User: The target is L-threonylcarbamoyladenylate synthase from the Patescibacteria group.

Target sequence: MEENQDKIIENLNSEGGVVVMPTDTIYGILGRAFDPKAVDKIYQIKKRTPDKPFIILIADISDLSKFSIQFSDTDKEIFYKIWPGPFSVEFEVNNETFTYRSFGKKLALRLPDNDLLREIIRHTGPLVAPSANLEGEPPAKNIEEAKEYFGDGVDMYVDNGEILEGEPSTLISLRNGEIKILRQGRGVLEL

Starting nanobody, numbered sequentially along its chain: QVQLVESGGGLVQPGGRLRLSCAASGFSGPILVAQWYRQSPGTERELVAAILIGDGKTDYGDSVKGRFTISRDNAKTTVYLEMNSLKPEDTATYYCSAVDNRSQYWGRGTQVTVSS

Modelled complex:
């Protein structure tokens, strides 16, 4: 994956650019979060309904301000404890302002525990990164399965072998220090 | 080369009004989102207002809803913050921010002081 870093960045930075690659959890289908053509293309090729938002990967906690997200000092202390890590945090936002698909004015972000992925994001900006599968189907474990799902609809496939025990992130909501687990995944809260 | 220059800050009495301006220059591509943040000594920066430059949609921090209005000029190079019914709690350094497809940029800030 590291030998392909510049090529991944080039494809993602192209207008409408979409890349299938491993993430910190499973194989994902990635596009720039601020590129509406890429986001719409991913919804179309996944056959996902427009009302189901994608999780967005960020490189630094400071990236939250790009989405105009508000949070308390107490919430920020929790971010430093869980990130980088296998936690996605759901925030309430006015998604209509930022061209993202939201689920009830909500936006889910993760700062992944993967140095290469964070470095890519520093050069592309935040990335949507849903699992590499058609809606309702199992996540691709390898590039061959991803190609069966998406064919030539993806600009680049990054092969890093088979992900045998991939598990999605733990999804939480956070309000003034109050944590609610919305979906238990790989991340375990020790609070 | 990217510059964001705030102006329009100053001293004002409670209940007064101010208009802040942020002039943007040196961007190589389109600005997607413009924002106003504020910070008082000893606190974190907090979001005041945001505008999506392309379609003009806005969002506001809870403490300023109904009192402040963010807008932009037709050339989309200047962003404004109209501040009405100012309170002592609004005293802060106000920072303009702009987001393009890769980065977020910040101005140097302009001071607003609300005091009798």

Model: All structures and binding outcomes here are computed predictions, with no experiment behind them.

User: The first mutant combines K57Y, R102N and Q104E. The binder's K57 grazes target E96 and T97, R102 rests on target N13, and Q104 hydrogen-bonds to target S65. How does it stack up against the starting design?

Model: Far behind in predicted binding. No reliable pose emerges, and the three changes cannot be judged separately.

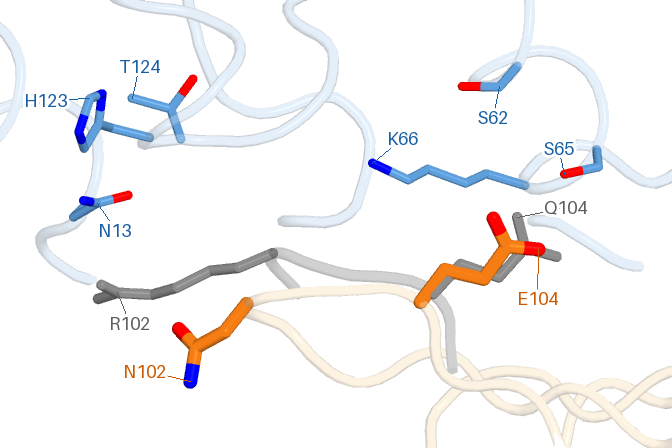
R102N and Q104E near target N13, S65 and K66, with old side chains gray, new ones orange and target residues blue. Dashes in these pictures mark polar contacts in a single prediction; a bond that most other predictions lack is treated as absent in the text.

User: Besides its hydrogen bond, Q104 in CDR3 lies against target S65 and K66. Is Q104V alone likely to harm binding?

Model: Yes, likely very harmful. The model cannot place this mutant confidently, perhaps because valine is shorter and cannot hydrogen-bond through its side chain.

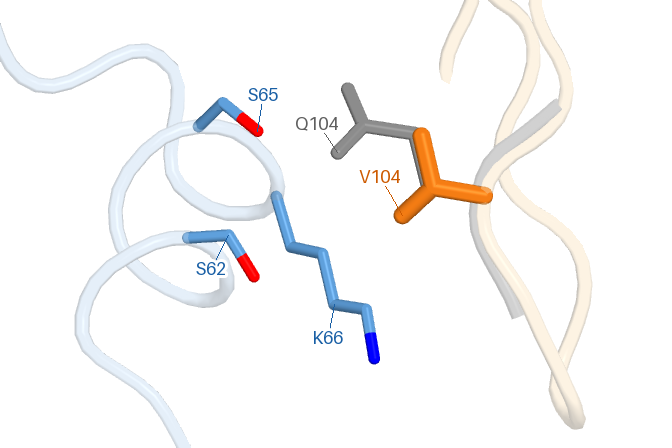
Q104V beside target S62, S65 and K66.

User: In CDR2, L52 leans on target T97. Does L52I leave binding intact?

Model: Yes, predicted binding is essentially untouched. Isoleucine meets target N95 and E96 instead, apparently an even trade. L52 stays.

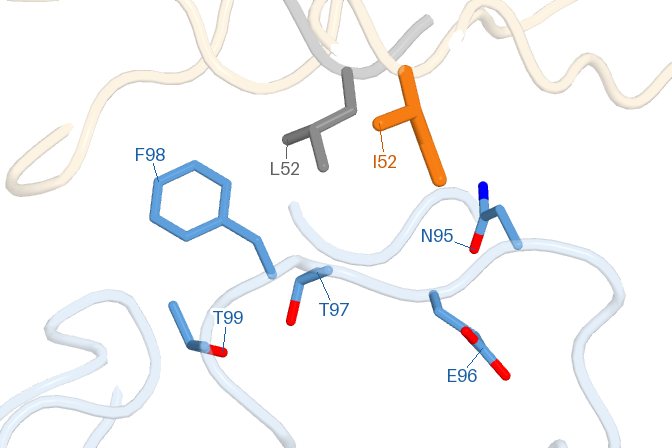
L52I with target N95, E96 and T97.

User: Binder V33, D59 and R102 touch target F98, N94 and N13, respectively. How does V33M with D59G and R102L compare with the running best?

Model: It is predicted to fall far behind, with no dependable pose. Added bulk in CDR1, a looser CDR2 backbone or the loss of charged side chains could each contribute.

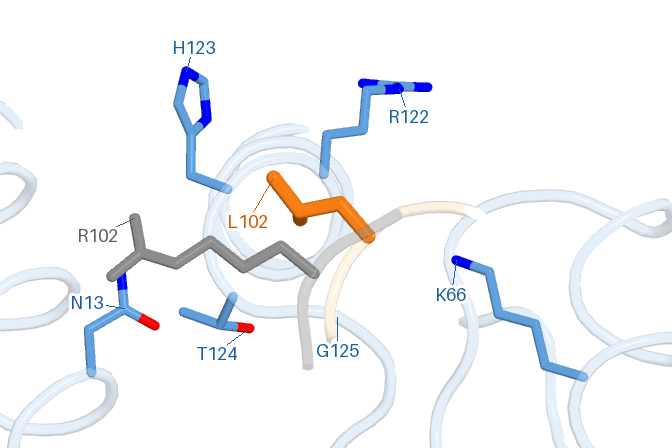
R102L near target N13, H123 and T124.

User: Is Q104Y, replacing the glutamine that bonds to target S65, likely to hurt?

Model: Yes, a large loss is expected, and the binding geometry is uncertain. Tyrosine can hydrogen-bond, but its ring may not fit here. Together with valine, it suggests that both shape and polarity matter.

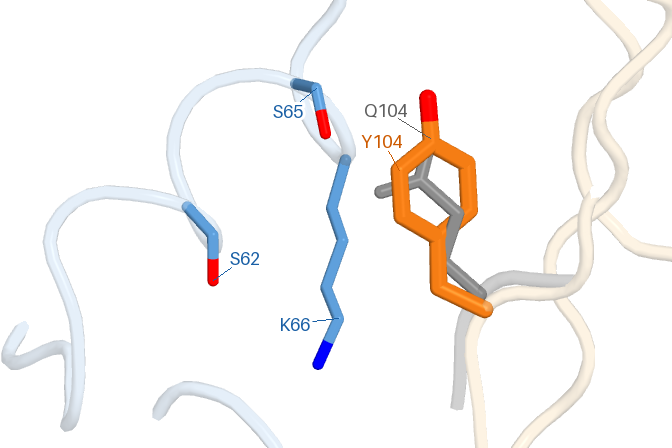
Q104Y beside target S62, S65 and K66.

User: Binder L52 contacts target T97, R102 contacts target N13, and S103 skims target K66. Does binding survive L52K, R102S and S103G together?

Model: No, modelled binding is badly impaired, with no trustworthy pose. A new charge in CDR2 or a trimmed, more flexible CDR3 might be responsible.

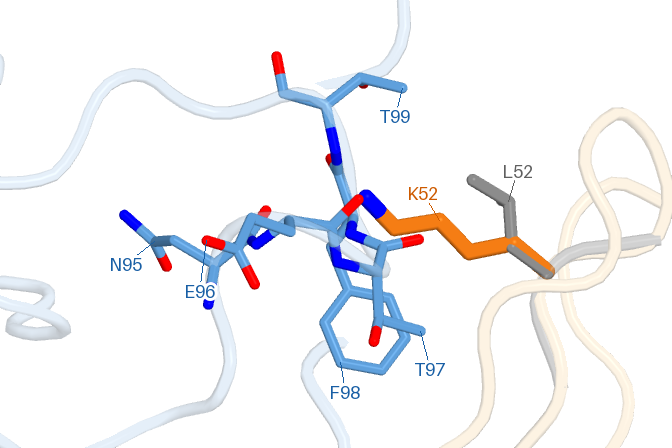
L52K with target N95, E96 and T97.

User: Next come T58V, D59L and Q104N. Binder T58 has no steady contact, D59 meets target N94, and Q104 bonds to target S65. Where does this mutant stand?

Model: Far behind the running best in the predictions, without a settled pose. Asparagine keeps the amide but is one carbon shorter and might not reach target S65, though the CDR2 changes could also matter.

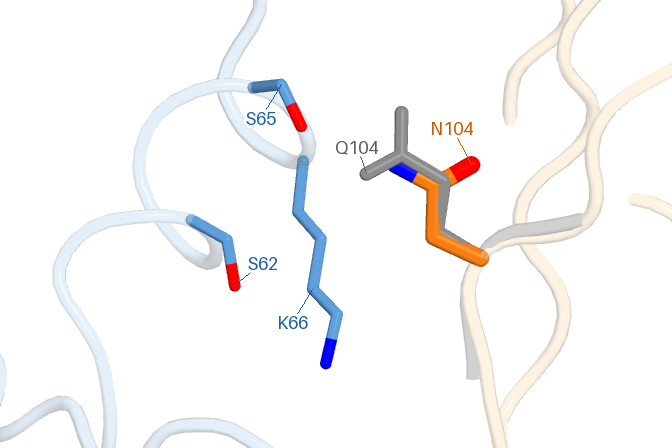
Q104N beside target S62, S65 and K66.

User: L52D puts a carboxylate where leucine touches target T97. Is that likely to be harmful?

Model: No, likely neutral. Aspartate only brushes target N95 and T97, while binder N101 gains a backbone hydrogen bond to target R32. Leucine's packing seems dispensable in this pose, but the starting design remains the running best.

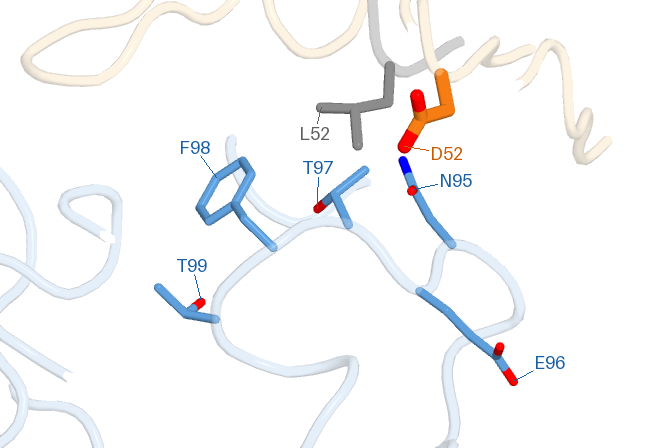
L52D with target N95, E96 and T97.

User: In CDR1, L32 sits against target F34. Does L32E leave binding intact when joined by T58A, at a position with no stable contact, and Q104N, at the partner of target S65?

Model: No, computed binding drops sharply, and no contacts can be read reliably. The shortened side chain at 104 is again a suspect, but it is not isolated.

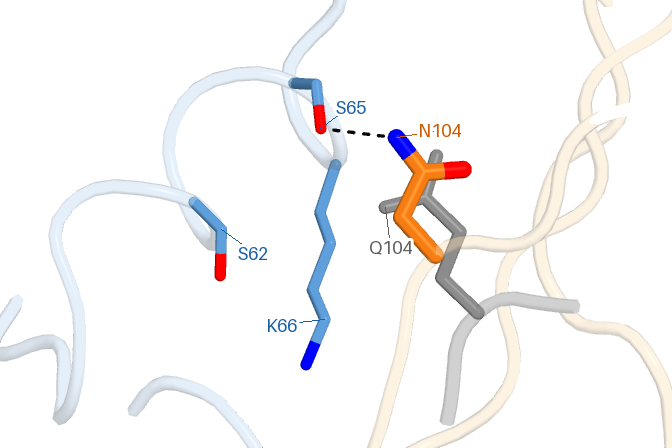
Q104N near target S62, S65 and K66.

User: Within CDR2, A50 lightly touches target S68, K57 grazes target E96 and T97, and D59 meets target N94. How do A50M, K57Y and D59L together stack up?

Model: Far behind the running best, by prediction. No convincing complex forms in the model. Bulky, more hydrophobic side chains may suit this polar patch poorly.

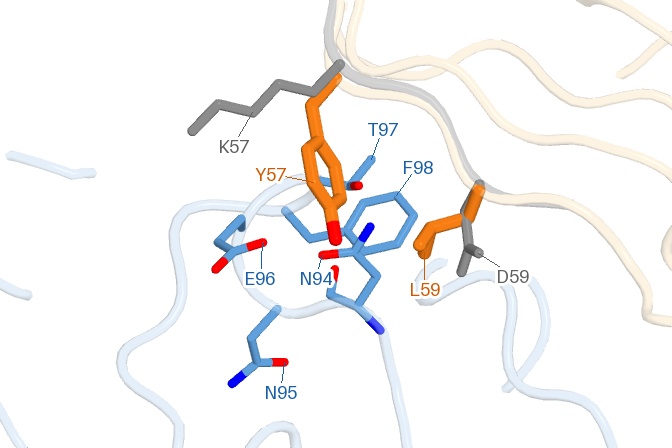
D59L and K57Y near target N94, E96 and T97.

User: Binder Q35 hydrogen-bonds to target S68 and the backbone of S65. Is Q35P likely to damage binding?

Model: Yes, likely severely, and the binder's placement becomes unclear. Proline cannot supply those bonds and may also distort the strand at the end of CDR1.

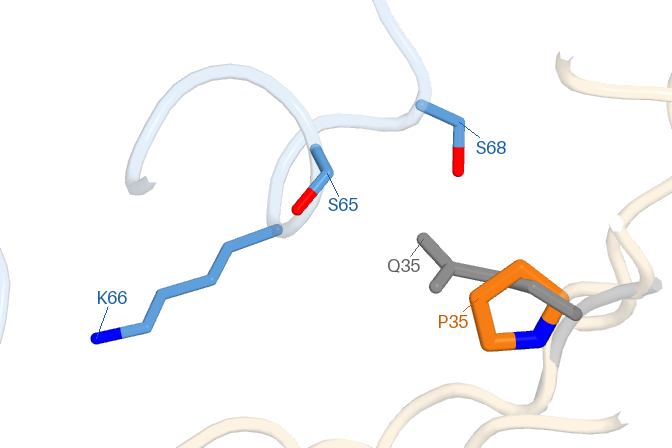
Q35P beside target S65, K66 and S68.

User: S103 in CDR3 only skims target K66. Does S103H preserve binding?

Model: Yes, the prediction is about the same. Histidine makes equally faint contact with K66, so its ring seems to add little. The change is not kept.

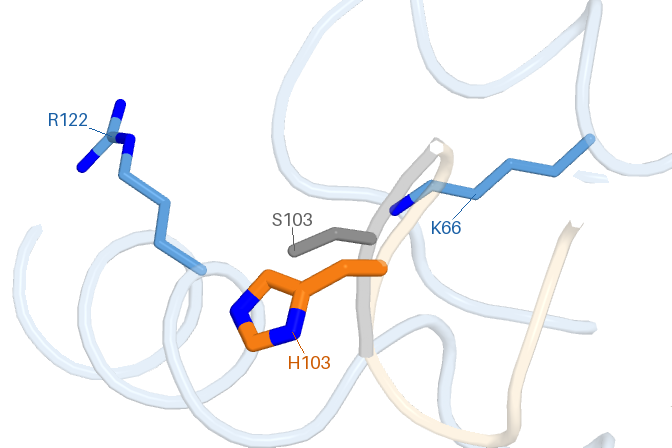
S103H with target K66 and R122.

User: Binder L32 rests on target F34, T58 lacks a steady partner, and N101 brushes target R32 and T124. How does a mutant with L32D, T58A and N101A compare?

Model: Far ahead in predicted binding, and it becomes the running best with all three changes. The pose shifts. Binder D32 forms a salt bridge with target R32 while still touching F34. A101 lies against target T124 and makes a backbone-to-backbone hydrogen bond with G125, and A58 grazes target E96.

Binder V33 and L52 now reach target F34, and framework R45 gains a backbone hydrogen bond to target Q70. The framework also gives up Y37's bond to target S65, E44's salt bridge to target K76 and L47's packing on target Q70. Pairing an acid with the target's arginine plausibly favors the new pose, but no single change can take the credit.

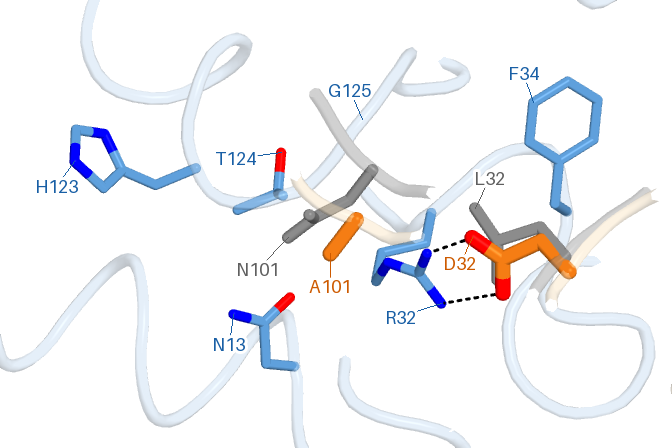
N101A and L32D with target R32, F34, T124 and G125.

User: Now binder D32 pairs with target R32, Q35 bonds to target S65 and S68, and D55 touches target P36. Are D32Y, Q35Y and D55I together likely to be harmful?

Model: Yes, likely very harmful. Y32 keeps target F34 but trades the salt bridge for a hydrogen bond. Y35 loses glutamine's bonds, instead bonding to the backbone of target K66 and lying against K66 and S68. I55 still touches target P36, while binder L52 moves from target F34 and P36 to F98. The tyrosines may disrupt well-matched polar pairs, though the changes are not separated.

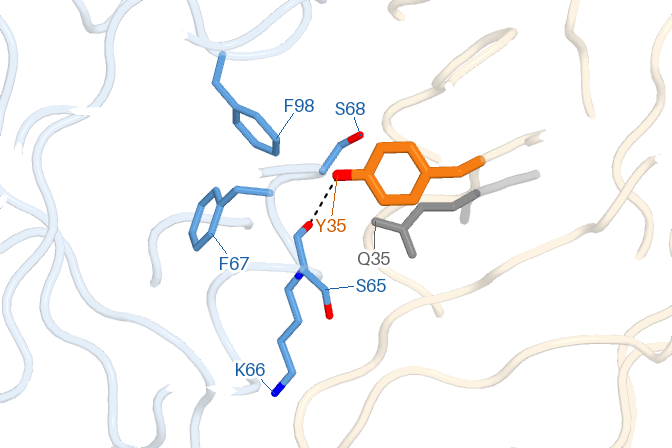
Q35Y beside target S65, K66 and S68.

User: In the running best, L52 nestles against target F34, P36 and T97. Does L52Y leave binding intact?

Model: No, it greatly impairs predicted binding. Tyrosine touches target F34, T97 and F98 and hydrogen-bonds to S68 and the backbone of F67. However, binder R45, D55 and R102 lose their respective contacts with target Q70, P36 and H123. Making room for the ring probably costs more than its new bonds return.

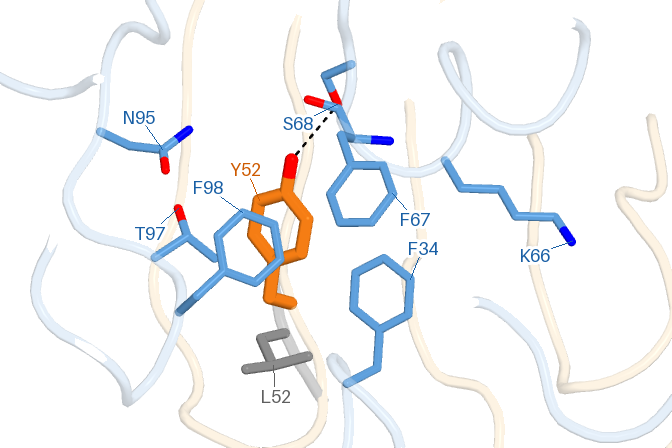
L52Y with target F34, F67, S68 and F98.

User: Binder A101 rests on target T124 and bonds to the backbone of G125. How does A101G fare against the running best?

Model: Far behind in the model. The pose shifts, leaving glycine with only glancing contacts. Binder R102 picks up target K66 and T124, but D32's salt bridge disappears, as does L52's packing on target F34 and P36. A side chain at 101 probably helps hold CDR3 in position.

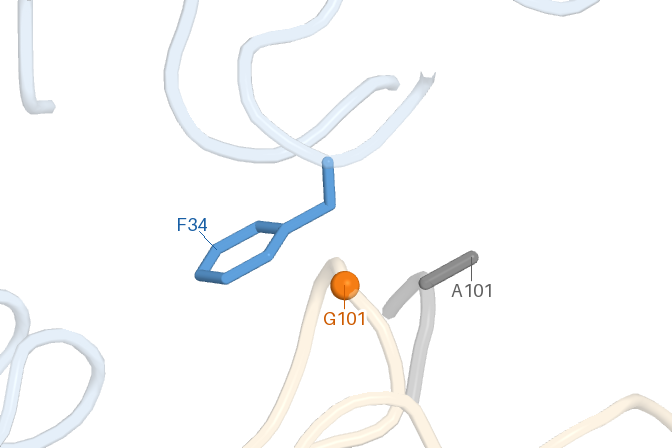
A101G with target F34.

User: A101N restores asparagine where alanine meets target T124 and G125. Is it likely to hurt?

Model: No, likely beneficial, and it becomes the running best. Asparagine keeps both contacts and adds a hydrogen bond to target N13, while binder R102 gains one to the backbone of target R122. The amide seems to reach a polar partner that alanine cannot use, so the earlier gain apparently does not depend on N101A.

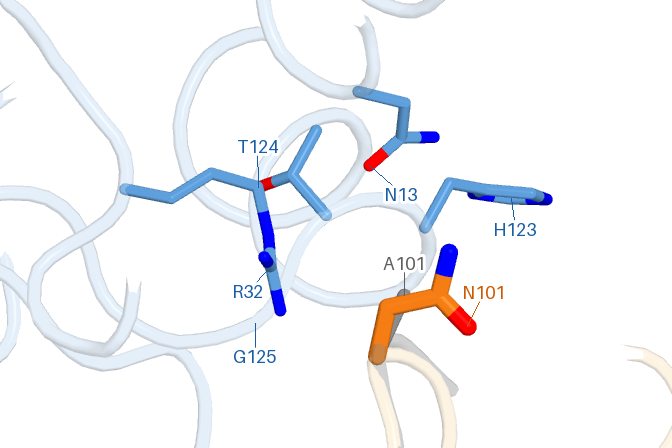
A101N with target N13, T124 and G125.

User: Which design is best overall?

Model: The starting nanobody with L32D and T58A. Its predicted binding is far better than the start's, and its interface is modelled with confidence.

Final sequence: QVQLVESGGGLVQPGGRLRLSCAASGFSGPIDVAQWYRQSPGTERELVAAILIGDGKADYGDSVKGRFTISRDNAKTTVYLEMNSLKPEDTATYYCSAVDNRSQYWGRGTQVTVSS

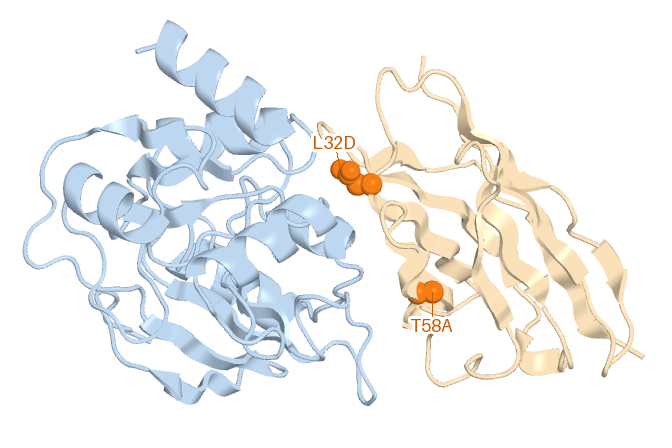
The final complex, with the target pale blue, the binder pale orange and side chains that differ from the start as orange spheres.

User: What does this target want from a binder?

Model: The predictions favor glutamines at binder positions 35 and 104, where their amides serve the target's S65 to S68 stretch. They favor aspartate at 32, facing target R32, although its gain is never separated from that of alanine at 58. At 101 they prefer asparagine, which engages target N13, T124 and G125.

Moderate hydrophobic side chains complete the modelled interface: V33 and L52 on target F34, L47 on target S68 and V99 on target K66. Binder R102 meets target R122 and H123, but is never changed alone.

The predictions argue against proline at 35, valine or tyrosine at 104, tyrosine at 52 and glycine at 101. They favor adding polar contacts where the surrounding packing can stay in place.